# Substitutions in a minibinder against a Halobacillus HPr domain-containing protein

The binder covers a surface formed by the target's β-strands, adjoining loops and C-terminal stretch, where aromatic and aliphatic side chains lie among charged ones. The target is an HPr domain-containing protein from Halobacillus, and the binder is a 75-residue, three-helix miniprotein. All structures and effects on binding are computed from predicted interfaces, not measured.

Target sequence: MEVTRMEELSSYQLHLHQPLQTNQVMKLYKLVSKSNQNVYVHQNHLIADSGHLPKLMSFFLLMDINEPLVMIIDGEEVEQTFQEIESSWKDNIAEANCRRRYTDSIINSNSSIFV

Starting binder: PSAIQQRRDRLALLAVLQWRPARGNPELKREMDRQVDETIEAVAKLIGAGEATPENLDEVIESTERVLAEARAAQ

Backbone model:
């Protein structure tokens, strides 16, 4: 029974060669709204919760297409969730890769933690 | 990554860690949203002024870590 409560936290990096359209951002919002997953988007000093639609839209309007987009996914089946997002945005993605997987012990350590 | 980018990445992770315990608690989520917005605005001001340094971003990080530690202790 304990195995059924495994939650993961991972970060992914994407490079977009063109901006997302509104319907592509809406697909992310809808995916998060239907799931037990939380997805956060980060670039430079910006971080937004994909479950907060106005903040999510503002994030994608303000982001710099020339810089990497970091996506942080928290929950169960994190890699499957990322693959769904990647597929949904495939025409806009130039490159995508997993940056880091976190455990609770890593999160609580005194070492430097990169997203 | 640069020293500045490392701090910005750390602040993003801390925001996620503020949001994690707020799942299913709308009142706590609203408070964490407010705190994350304040942090974003403070950092944006430093960056926009060309004043962001590893040292002053560490001050923002330390403040955020205190808030997170207090929230964990209150559970």
């Amino acid at each position: 029974m304990e195995v059924t409560r495994m939650e993961e936290l991972s970060s992914y990096q994407l490079h977009l060669h063109q901006p997302l359209q509104t319907n592509q951002v809406m697909k992310l919002y809808k995916l998060v709204s239907k799931s037990n997953q939380n997805v956060y988007v980060h670039q430079n000093h910006l971080i937004a919760d994909s479950g907060h639609l106005p903040k999510l839209m503002s994030f994608f309007l303000l982001m710099d297409i020339n810089e990497p987009l970091v996506m942080i996914i928290d929950g169960e089946e994190v890699e499957q969730t990322f693959q769904e997002i990647e597929s949904s945005w495939k025409d806009n993605i130039a490159e995508a890769n997993c940056r880091r997987r976190y455990t609770d012990s890593i999160i609580n350590s005194n070492s430097s933690i990169f997203v | 990554p640069s020293a500045i980018q490392q701090r910005r990445d750390r602040l993003a992770l801390l925001a996620v860690l503020q949001w994690r315990p707020a799942r299913g608690n709308p009142e706590l989520k609203r408070e964490m949203d407010r705190q994350v917005d304040e942090t974003i605005e403070a950092v944006a001001k430093l960056i926009g002024a060309g004043e962001a340094t590893p040292e002053n971003l560490d001050e923002v990080i330390e403040s955020t870590e205190r808030v997170l530690a207090e929230a964990r202790a209150a559970q």

Initially, binder helix 1 runs across target Tyr40, His42, Ile47 and Ile72, while helix 2 meets target His45, Ile47, Asp49 and Lys55. Each variant is built on and compared with the parent, the best design so far. Substitutions always refer to the binder.

## p.Ala12Gln/p.Ala44Thr

One would expect p.Ala12Gln/p.Ala44Thr to bind much more weakly than the parent. Ala12 in helix 1 rests against target His42 and Ile47, and Ala44 in helix 2 grazes target His45. The variant cannot be placed reliably, so crowding by either larger side chain remains an inference.

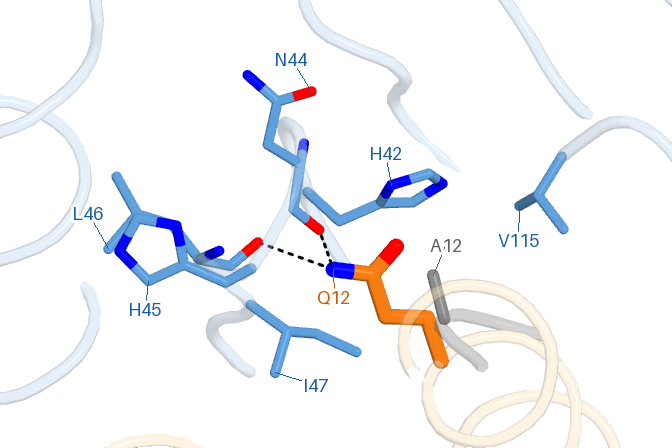
Close-up of p.Ala12Gln near target His42 and Ile47, with the old side chain gray, the new one orange and target residues blue. Only one of the repeated predictions is pictured each time, with dashes for its possible hydrogen bonds; the text goes by what most predictions agree on, which may be fewer bonds.

## p.Gln6Asp/p.Arg23Asn

It seems from the prediction that p.Gln6Asp/p.Arg23Asn is strongly unfavorable to binding. In the parent, Gln6 in helix 1 contacts target Phe114, and loop residue Arg23 forms salt bridges with target Glu7 and Asp74. No dependable complex emerges, but short, neutral asparagine could not supply those charge pairs.

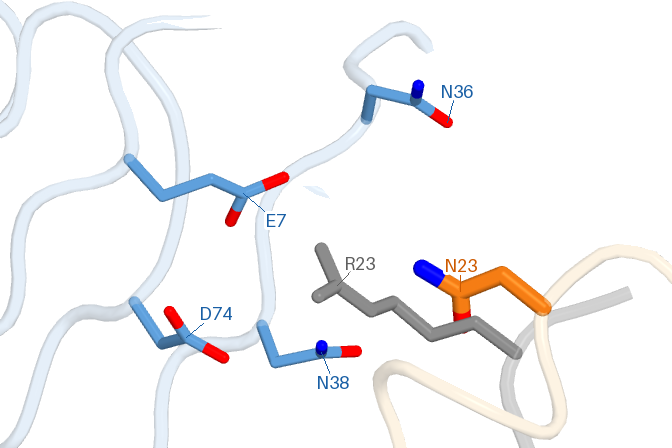
p.Arg23Asn with target Glu7, Asn38 and Asp74.

## p.Ala44Gly/p.Glu62Arg

Applied to this binder, p.Ala44Gly/p.Glu62Arg is predicted to be beneficial for binding. Gly44 brushes target His45 as alanine does, and position 62 in helix 3 has no lasting target contact with either charge. Binder Leu13 gains target Val115, while binder Ala12 loses target Ile47. These small shifts do not explain the gain. The variant becomes the parent.

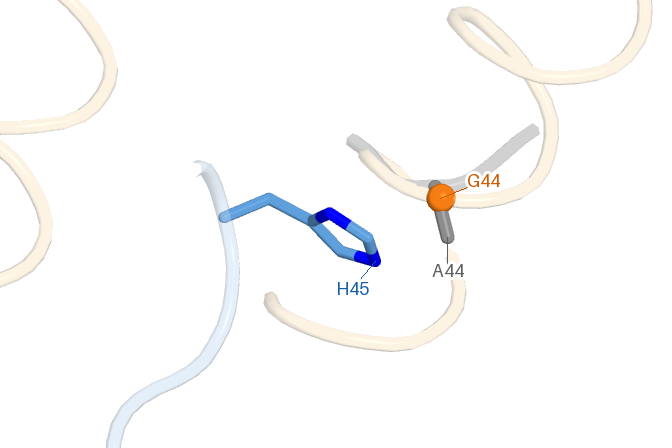
p.Ala44Gly beside target His45.

## p.Asp9Arg/p.Leu13Ala/p.Ala15Ser/p.Val36His

The modelled grip of p.Asp9Arg/p.Leu13Ala/p.Ala15Ser/p.Val36His is far looser than the parent's. In helix 1, Asp9 hydrogen-bonds to target His42, whereas Arg9 loses that bond and brings positive charge near target Arg99 and Arg100, a plausible source of repulsion. Ala13 still reaches the target's tail, Ser15 weakens the contact with target Ile47, and His36, like valine, only skims that residue.

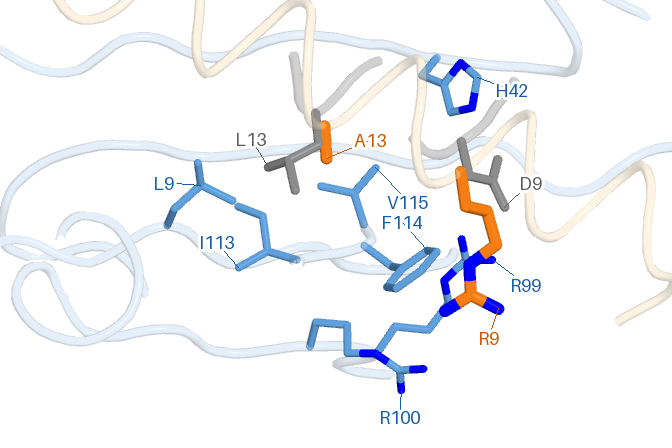
p.Asp9Arg and p.Leu13Ala with target His42, Arg99, Arg100 and Val115.

## p.Val16Leu/p.Arg23Gln/p.Ile40Val/p.Arg72Asp

If p.Val16Leu/p.Arg23Gln/p.Ile40Val/p.Arg72Asp were made, predicted binding would be severely compromised. The substitutions enlarge Val16 against target Tyr40 and Ile72, neutralize Arg23, shorten Ile40 against target Ile47, and reverse a helix 3 charge near target Asn108. With no trustworthy arrangement of the chains, their effects cannot be separated.

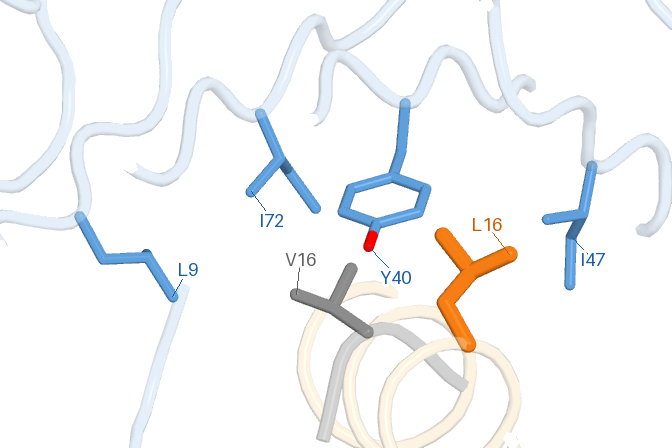
p.Val16Leu with target Leu9, Tyr40, Ile47 and Ile72.

## p.Ala12Trp/p.Leu13Ile

The p.Ala12Trp/p.Leu13Ile variant is expected to bind far less tightly. Parent Ala12 lies on target His42 and Leu13 on target Val115. The variant's position is unresolved. Tryptophan may be too bulky for the space alanine occupies, although β-branching at position 13 could also contribute.

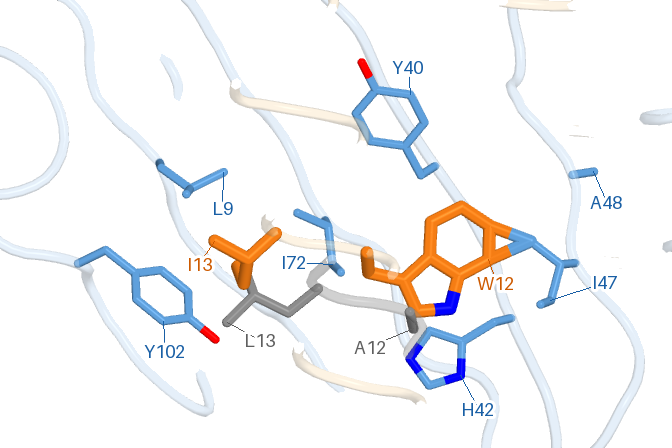
p.Ala12Trp and p.Leu13Ile with target Tyr40, His42, Ile47 and Tyr102.

## p.Gln6Val/p.Ala12Tyr

In the parent, p.Gln6Val/p.Ala12Tyr appears computationally very unfavorable to binding. Valine shortens the side chain that meets target Phe114, and tyrosine puts a ring where a methyl group meets target His42. Again no credible complex forms, consistent with limited room at position 12.

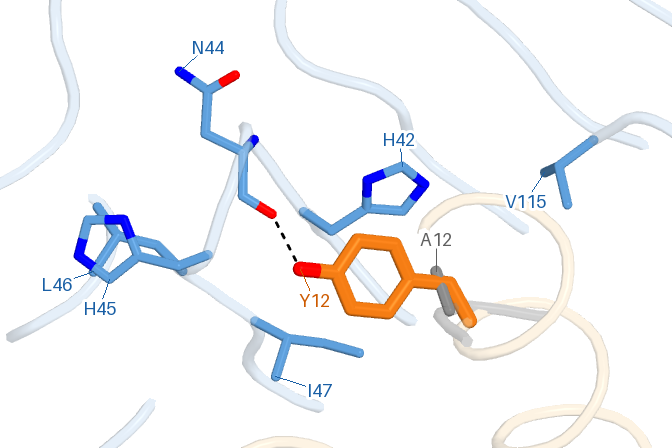
p.Ala12Tyr with target His42, His45 and Ile47.

## p.Val36Phe/p.Asp37Glu

The pair p.Val36Phe/p.Asp37Glu is predicted to be highly detrimental. In helix 2, Val36 lightly contacts target Ile47 and Asp37 pairs with target Lys55. Glutamate preserves the charge, so added bulk or reach is a likelier cause, but the variant's placement is too uncertain to tell.

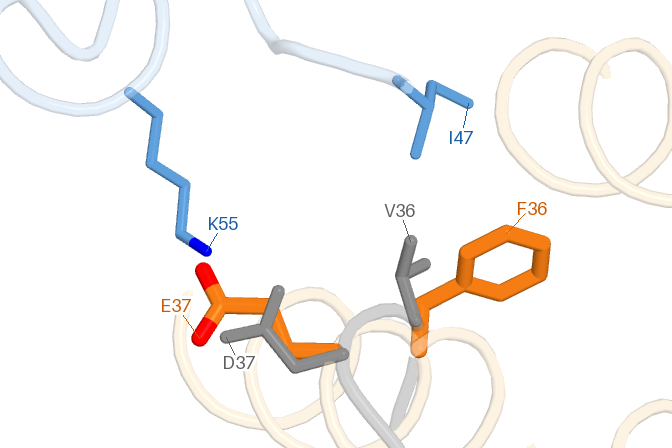
p.Val36Phe and p.Asp37Glu with target Ile47 and Lys55.

## p.Pro21Val/p.Ser63Glu

With p.Pro21Val/p.Ser63Glu, the computed hold on the target is tighter than before. Neither position, in helices 1 and 3 respectively, steadily contacts the target before or after. Elsewhere, binder Leu13 gains target Tyr102, and binder Arg72 hydrogen-bonds to the backbone of target Ile107. The benefit may be indirect, perhaps through altered helix packing. Both substitutions are carried forward.

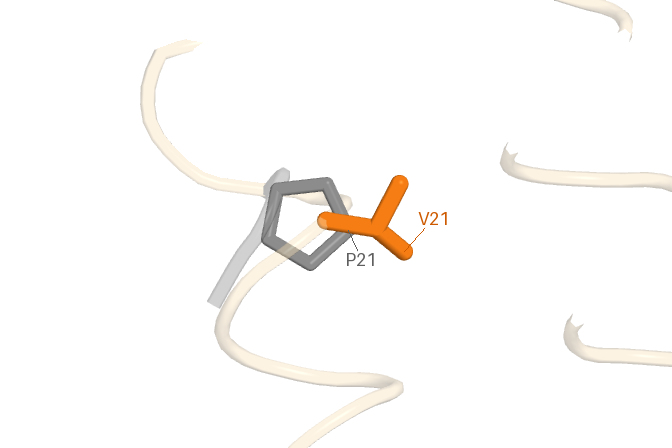
p.Pro21Val, with no target residue close enough to be drawn.

## p.Arg8Ile/p.Asp9Ala/p.Arg10Leu/p.Val16Gly

Making p.Arg8Ile/p.Asp9Ala/p.Arg10Leu/p.Val16Gly would be expected to impair binding greatly. All four parent residues engage the target from helix 1: Arg8 at Asn44 and His45, Asp9 at His42 and Arg99, Arg10 at Ser112 and Ile113, and Val16 at Tyr40 and Ile72. No reliable binding mode remains, plausibly because polar anchors and hydrophobic packing are removed together.

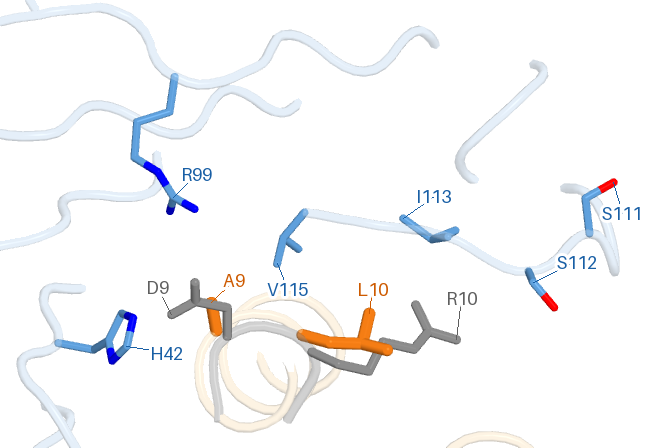
p.Asp9Ala and p.Arg10Leu with target His42, Arg99, Ser112 and Ile113.

## p.Arg8Leu/p.Ala15His/p.Ala42Arg/p.Thr64Ser

One would expect p.Arg8Leu/p.Ala15His/p.Ala42Arg/p.Thr64Ser to bind more tightly than the parent. Leu8 keeps the contacts with target Asn44 and His45, showing that they need no positive charge, and His15 keeps target Ile47. Positions 42 and 64 make no persistent target contact, and binder Trp19 loses target Asp49. The contacts leave the improvement unexplained. All four substitutions enter the parent.

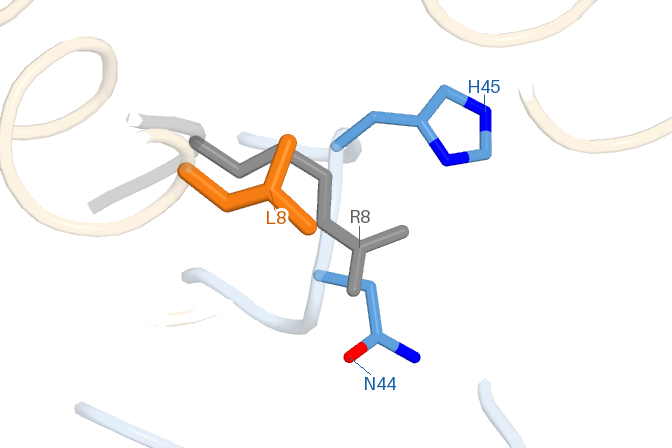
p.Arg8Leu with target Asn44 and His45.

## p.Leu8Ile/p.Arg20Lys

Modelling suggests that p.Leu8Ile/p.Arg20Lys is unfavorable to binding. Ile8 retains target Asn44 but loses His45. Lys20 in helix 1 preserves arginine's salt bridges to target Glu7 and Asp74, and binder Arg10 gains target Phe114. The lost histidine contact may matter, as may lysine's more limited hydrogen bonding.

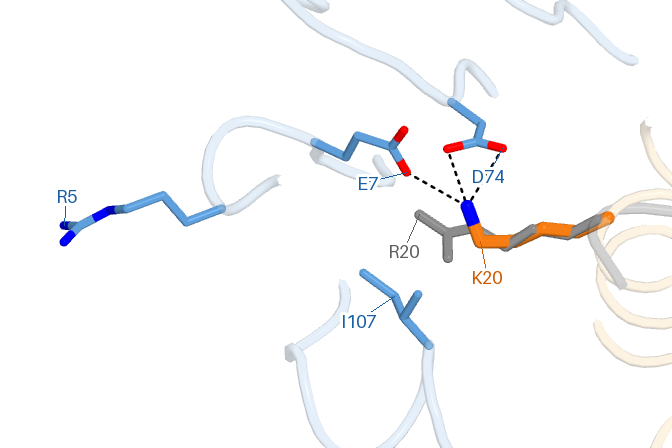
p.Arg20Lys with target Glu7, Asp74 and Ile107.

## p.Leu14His/p.Trp19Tyr/p.Val36Ile/p.Val43Gln

Applied together, p.Leu14His/p.Trp19Tyr/p.Val36Ile/p.Val43Gln is predicted to harm binding substantially. Trp19 in helix 1 spans target Tyr40 and Ile47, whereas Tyr19 meets only target Asp49. Gln43 in helix 2 gives up valine's contact with target His45, which binder Leu8 also loses. Light contacts at positions 14 and 36 disappear. Reduced nonpolar packing is a reasonable explanation.

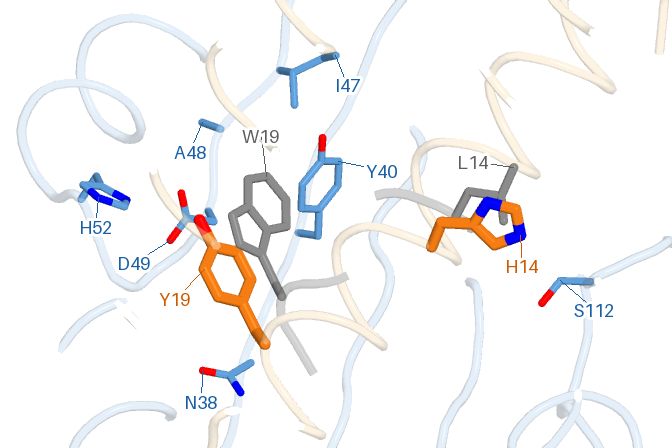
p.Leu14His and p.Trp19Tyr with target Tyr40, Ile47, Asp49 and Ser112.

## p.Arg10His/p.Asp33Asn/p.Asp37Leu/p.Gly44Glu

The predicted grip of p.Arg10His/p.Asp33Asn/p.Asp37Leu/p.Gly44Glu is much looser than before. The binder shifts: Glu44 takes over Asp37's salt bridge to target Lys55, Asn33 and Leu37 meet target His52, and His10 contacts target Phe114 instead of Ile113. Binder Leu8 and Ala12 leave target Asn44, His45 and His42. New contacts, including those with target Tyr40, apparently fail to compensate.

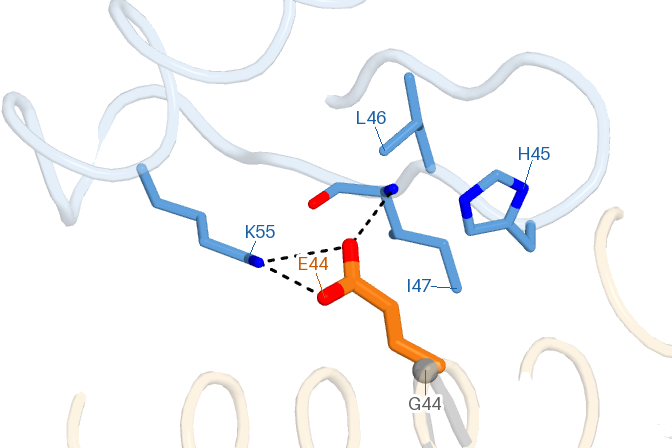
p.Gly44Glu with target His45, Ile47 and Lys55, the old binder laid onto the new pose.

## p.Trp19Tyr/p.Arg23Trp

If p.Trp19Tyr/p.Arg23Trp were introduced, modelled binding would suffer badly. The smaller Tyr19 keeps target Tyr40 but loses Ile47. Trp23 merely grazes target Asn38, forfeiting the salt bridges to target Glu7 and Asp74, and binder Arg20 also loses target Glu7. Packing and charge pairing thus decline together.

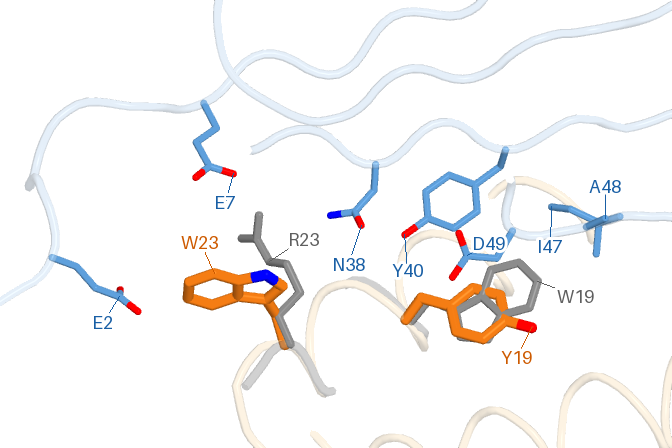
p.Trp19Tyr and p.Arg23Trp with target Glu7, Asn38, Tyr40 and Ile47.

## p.Leu13Gln/p.Val36Thr

Compared with the parent, p.Leu13Gln/p.Val36Thr is expected to bind far more weakly. Polar Gln13 leaves target Tyr102 for Phe114 and a hydrogen bond to the Ser111 backbone, while Thr36 remains marginal at target Ile47. Binder Asp9 loses target Arg99, binder Arg72 loses target Ile107 and Asn108, and binder Asp33 approaches the like-charged target Asp49. These changes seem to outweigh a new salt bridge from binder Arg20 to target Asp104.

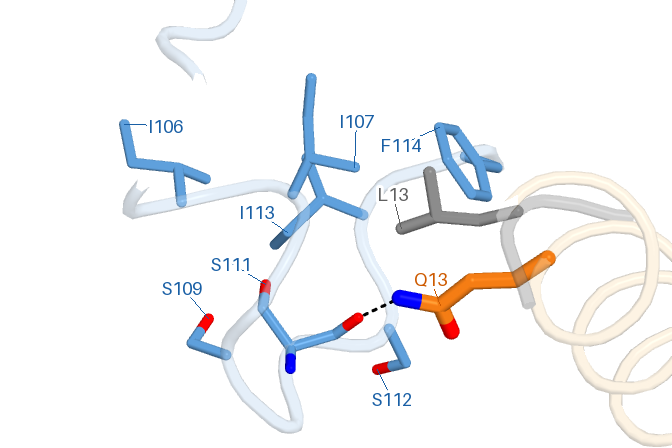
p.Leu13Gln with target Ile107, Ser111 and Phe114.

## p.Ala12Lys/p.Lys29Ser

It seems that p.Ala12Lys/p.Lys29Ser is unfavorable to predicted binding. Lys12 keeps target His42 and reaches Ile72, but places its charge near target Arg99. Ser29 in helix 2 abandons the salt bridge to target Asp49. Although binder Arg23 gains a hydrogen bond to target Tyr40, binder Asp9 and Arg72 lose theirs to target His42 and Ser109, respectively.

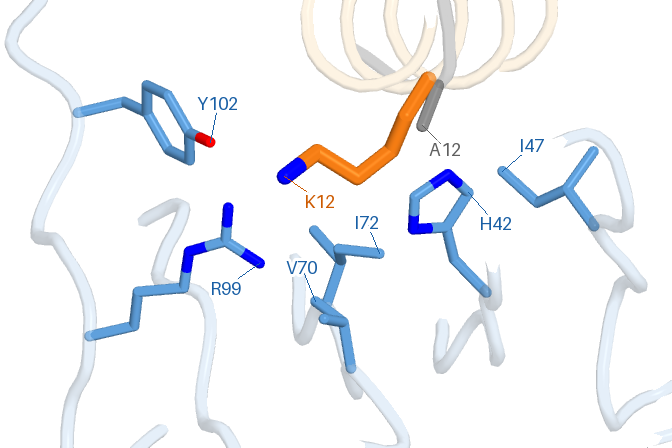
p.Ala12Lys with target His42, Ile72 and Arg99.

## p.Arg10Lys/p.Ala12Leu/p.Leu14Met/p.Glu65Asn

For this binder, p.Arg10Lys/p.Ala12Leu/p.Leu14Met/p.Glu65Asn is predicted to be markedly detrimental. Leu12 adds target Ile47 and Ile72, and Met14 gains target Ile113, but Lys10 loosens there and Asn65 in helix 3 loses target Ser111. The hydrogen bonds from binder Asp9 to target His42 and binder Arg72 to target Ser109 vanish, as with Lys12. A larger residue 12 may therefore disturb both.

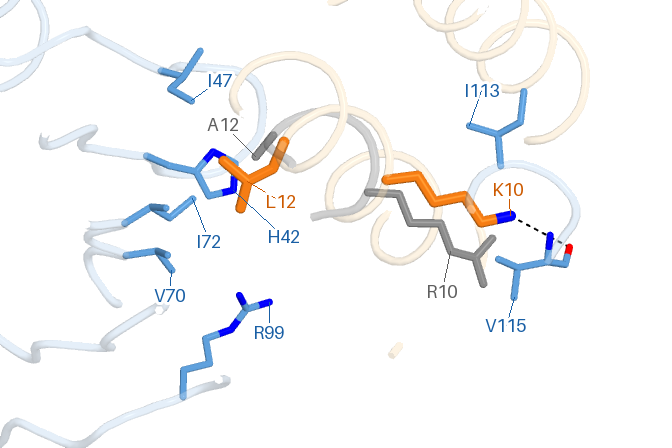
p.Arg10Lys and p.Ala12Leu with target His42, Ile47, Ile72 and Ile113.

## Final design and interface preferences

The best design carries p.Arg8Leu/p.Ala15His/p.Pro21Val/p.Ala42Arg/p.Ala44Gly/p.Glu62Arg/p.Ser63Glu/p.Thr64Ser. It has a confidently modelled interface and is predicted to bind far better than the starting binder.

Final binder: PSAIQQRLDRLALLHVLQWRVARGNPELKREMDRQVDETIERVGKLIGAGEATPENLDEVIRESERVLAEARAAQ

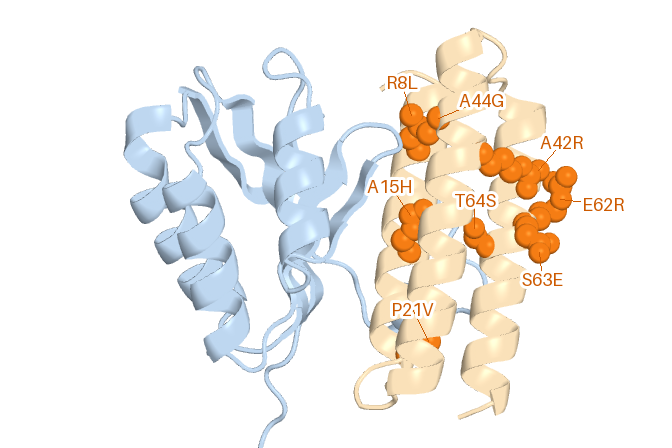
The final complex, with the target pale blue, the binder pale orange and side chains that differ from the start as orange spheres.

Because no substitution is tested alone, preferences for individual positions are inferences. The predictions favor a helix 1 with nonpolar packing from Leu8 on target Asn44 and His45, Leu13 on target Tyr102, Val16 on target Tyr40 and Ile72, and the broad Trp19 ring across target Tyr40 and Ile47. Binder Ile40, Val43 and Ile47 extend this packing over target Ile47 and His45.

Around that core, the predictions favor complementary charges: binder Asp9 at target His42 and Arg99, Arg20 and Arg23 at target Glu7 and Asp74, Lys29 at target Asp49, and Asp37 at target Lys55. Binder Arg72 donates hydrogen bonds to the backbone of target residues 107–109.

Binder positions 12 and 44 appear best kept small, since every variant that enlarges either fares worse. The predictions also argue against positive charge near target Arg99, a polar residue at binder position 13, a smaller ring at 19 and loss of the charge at 23.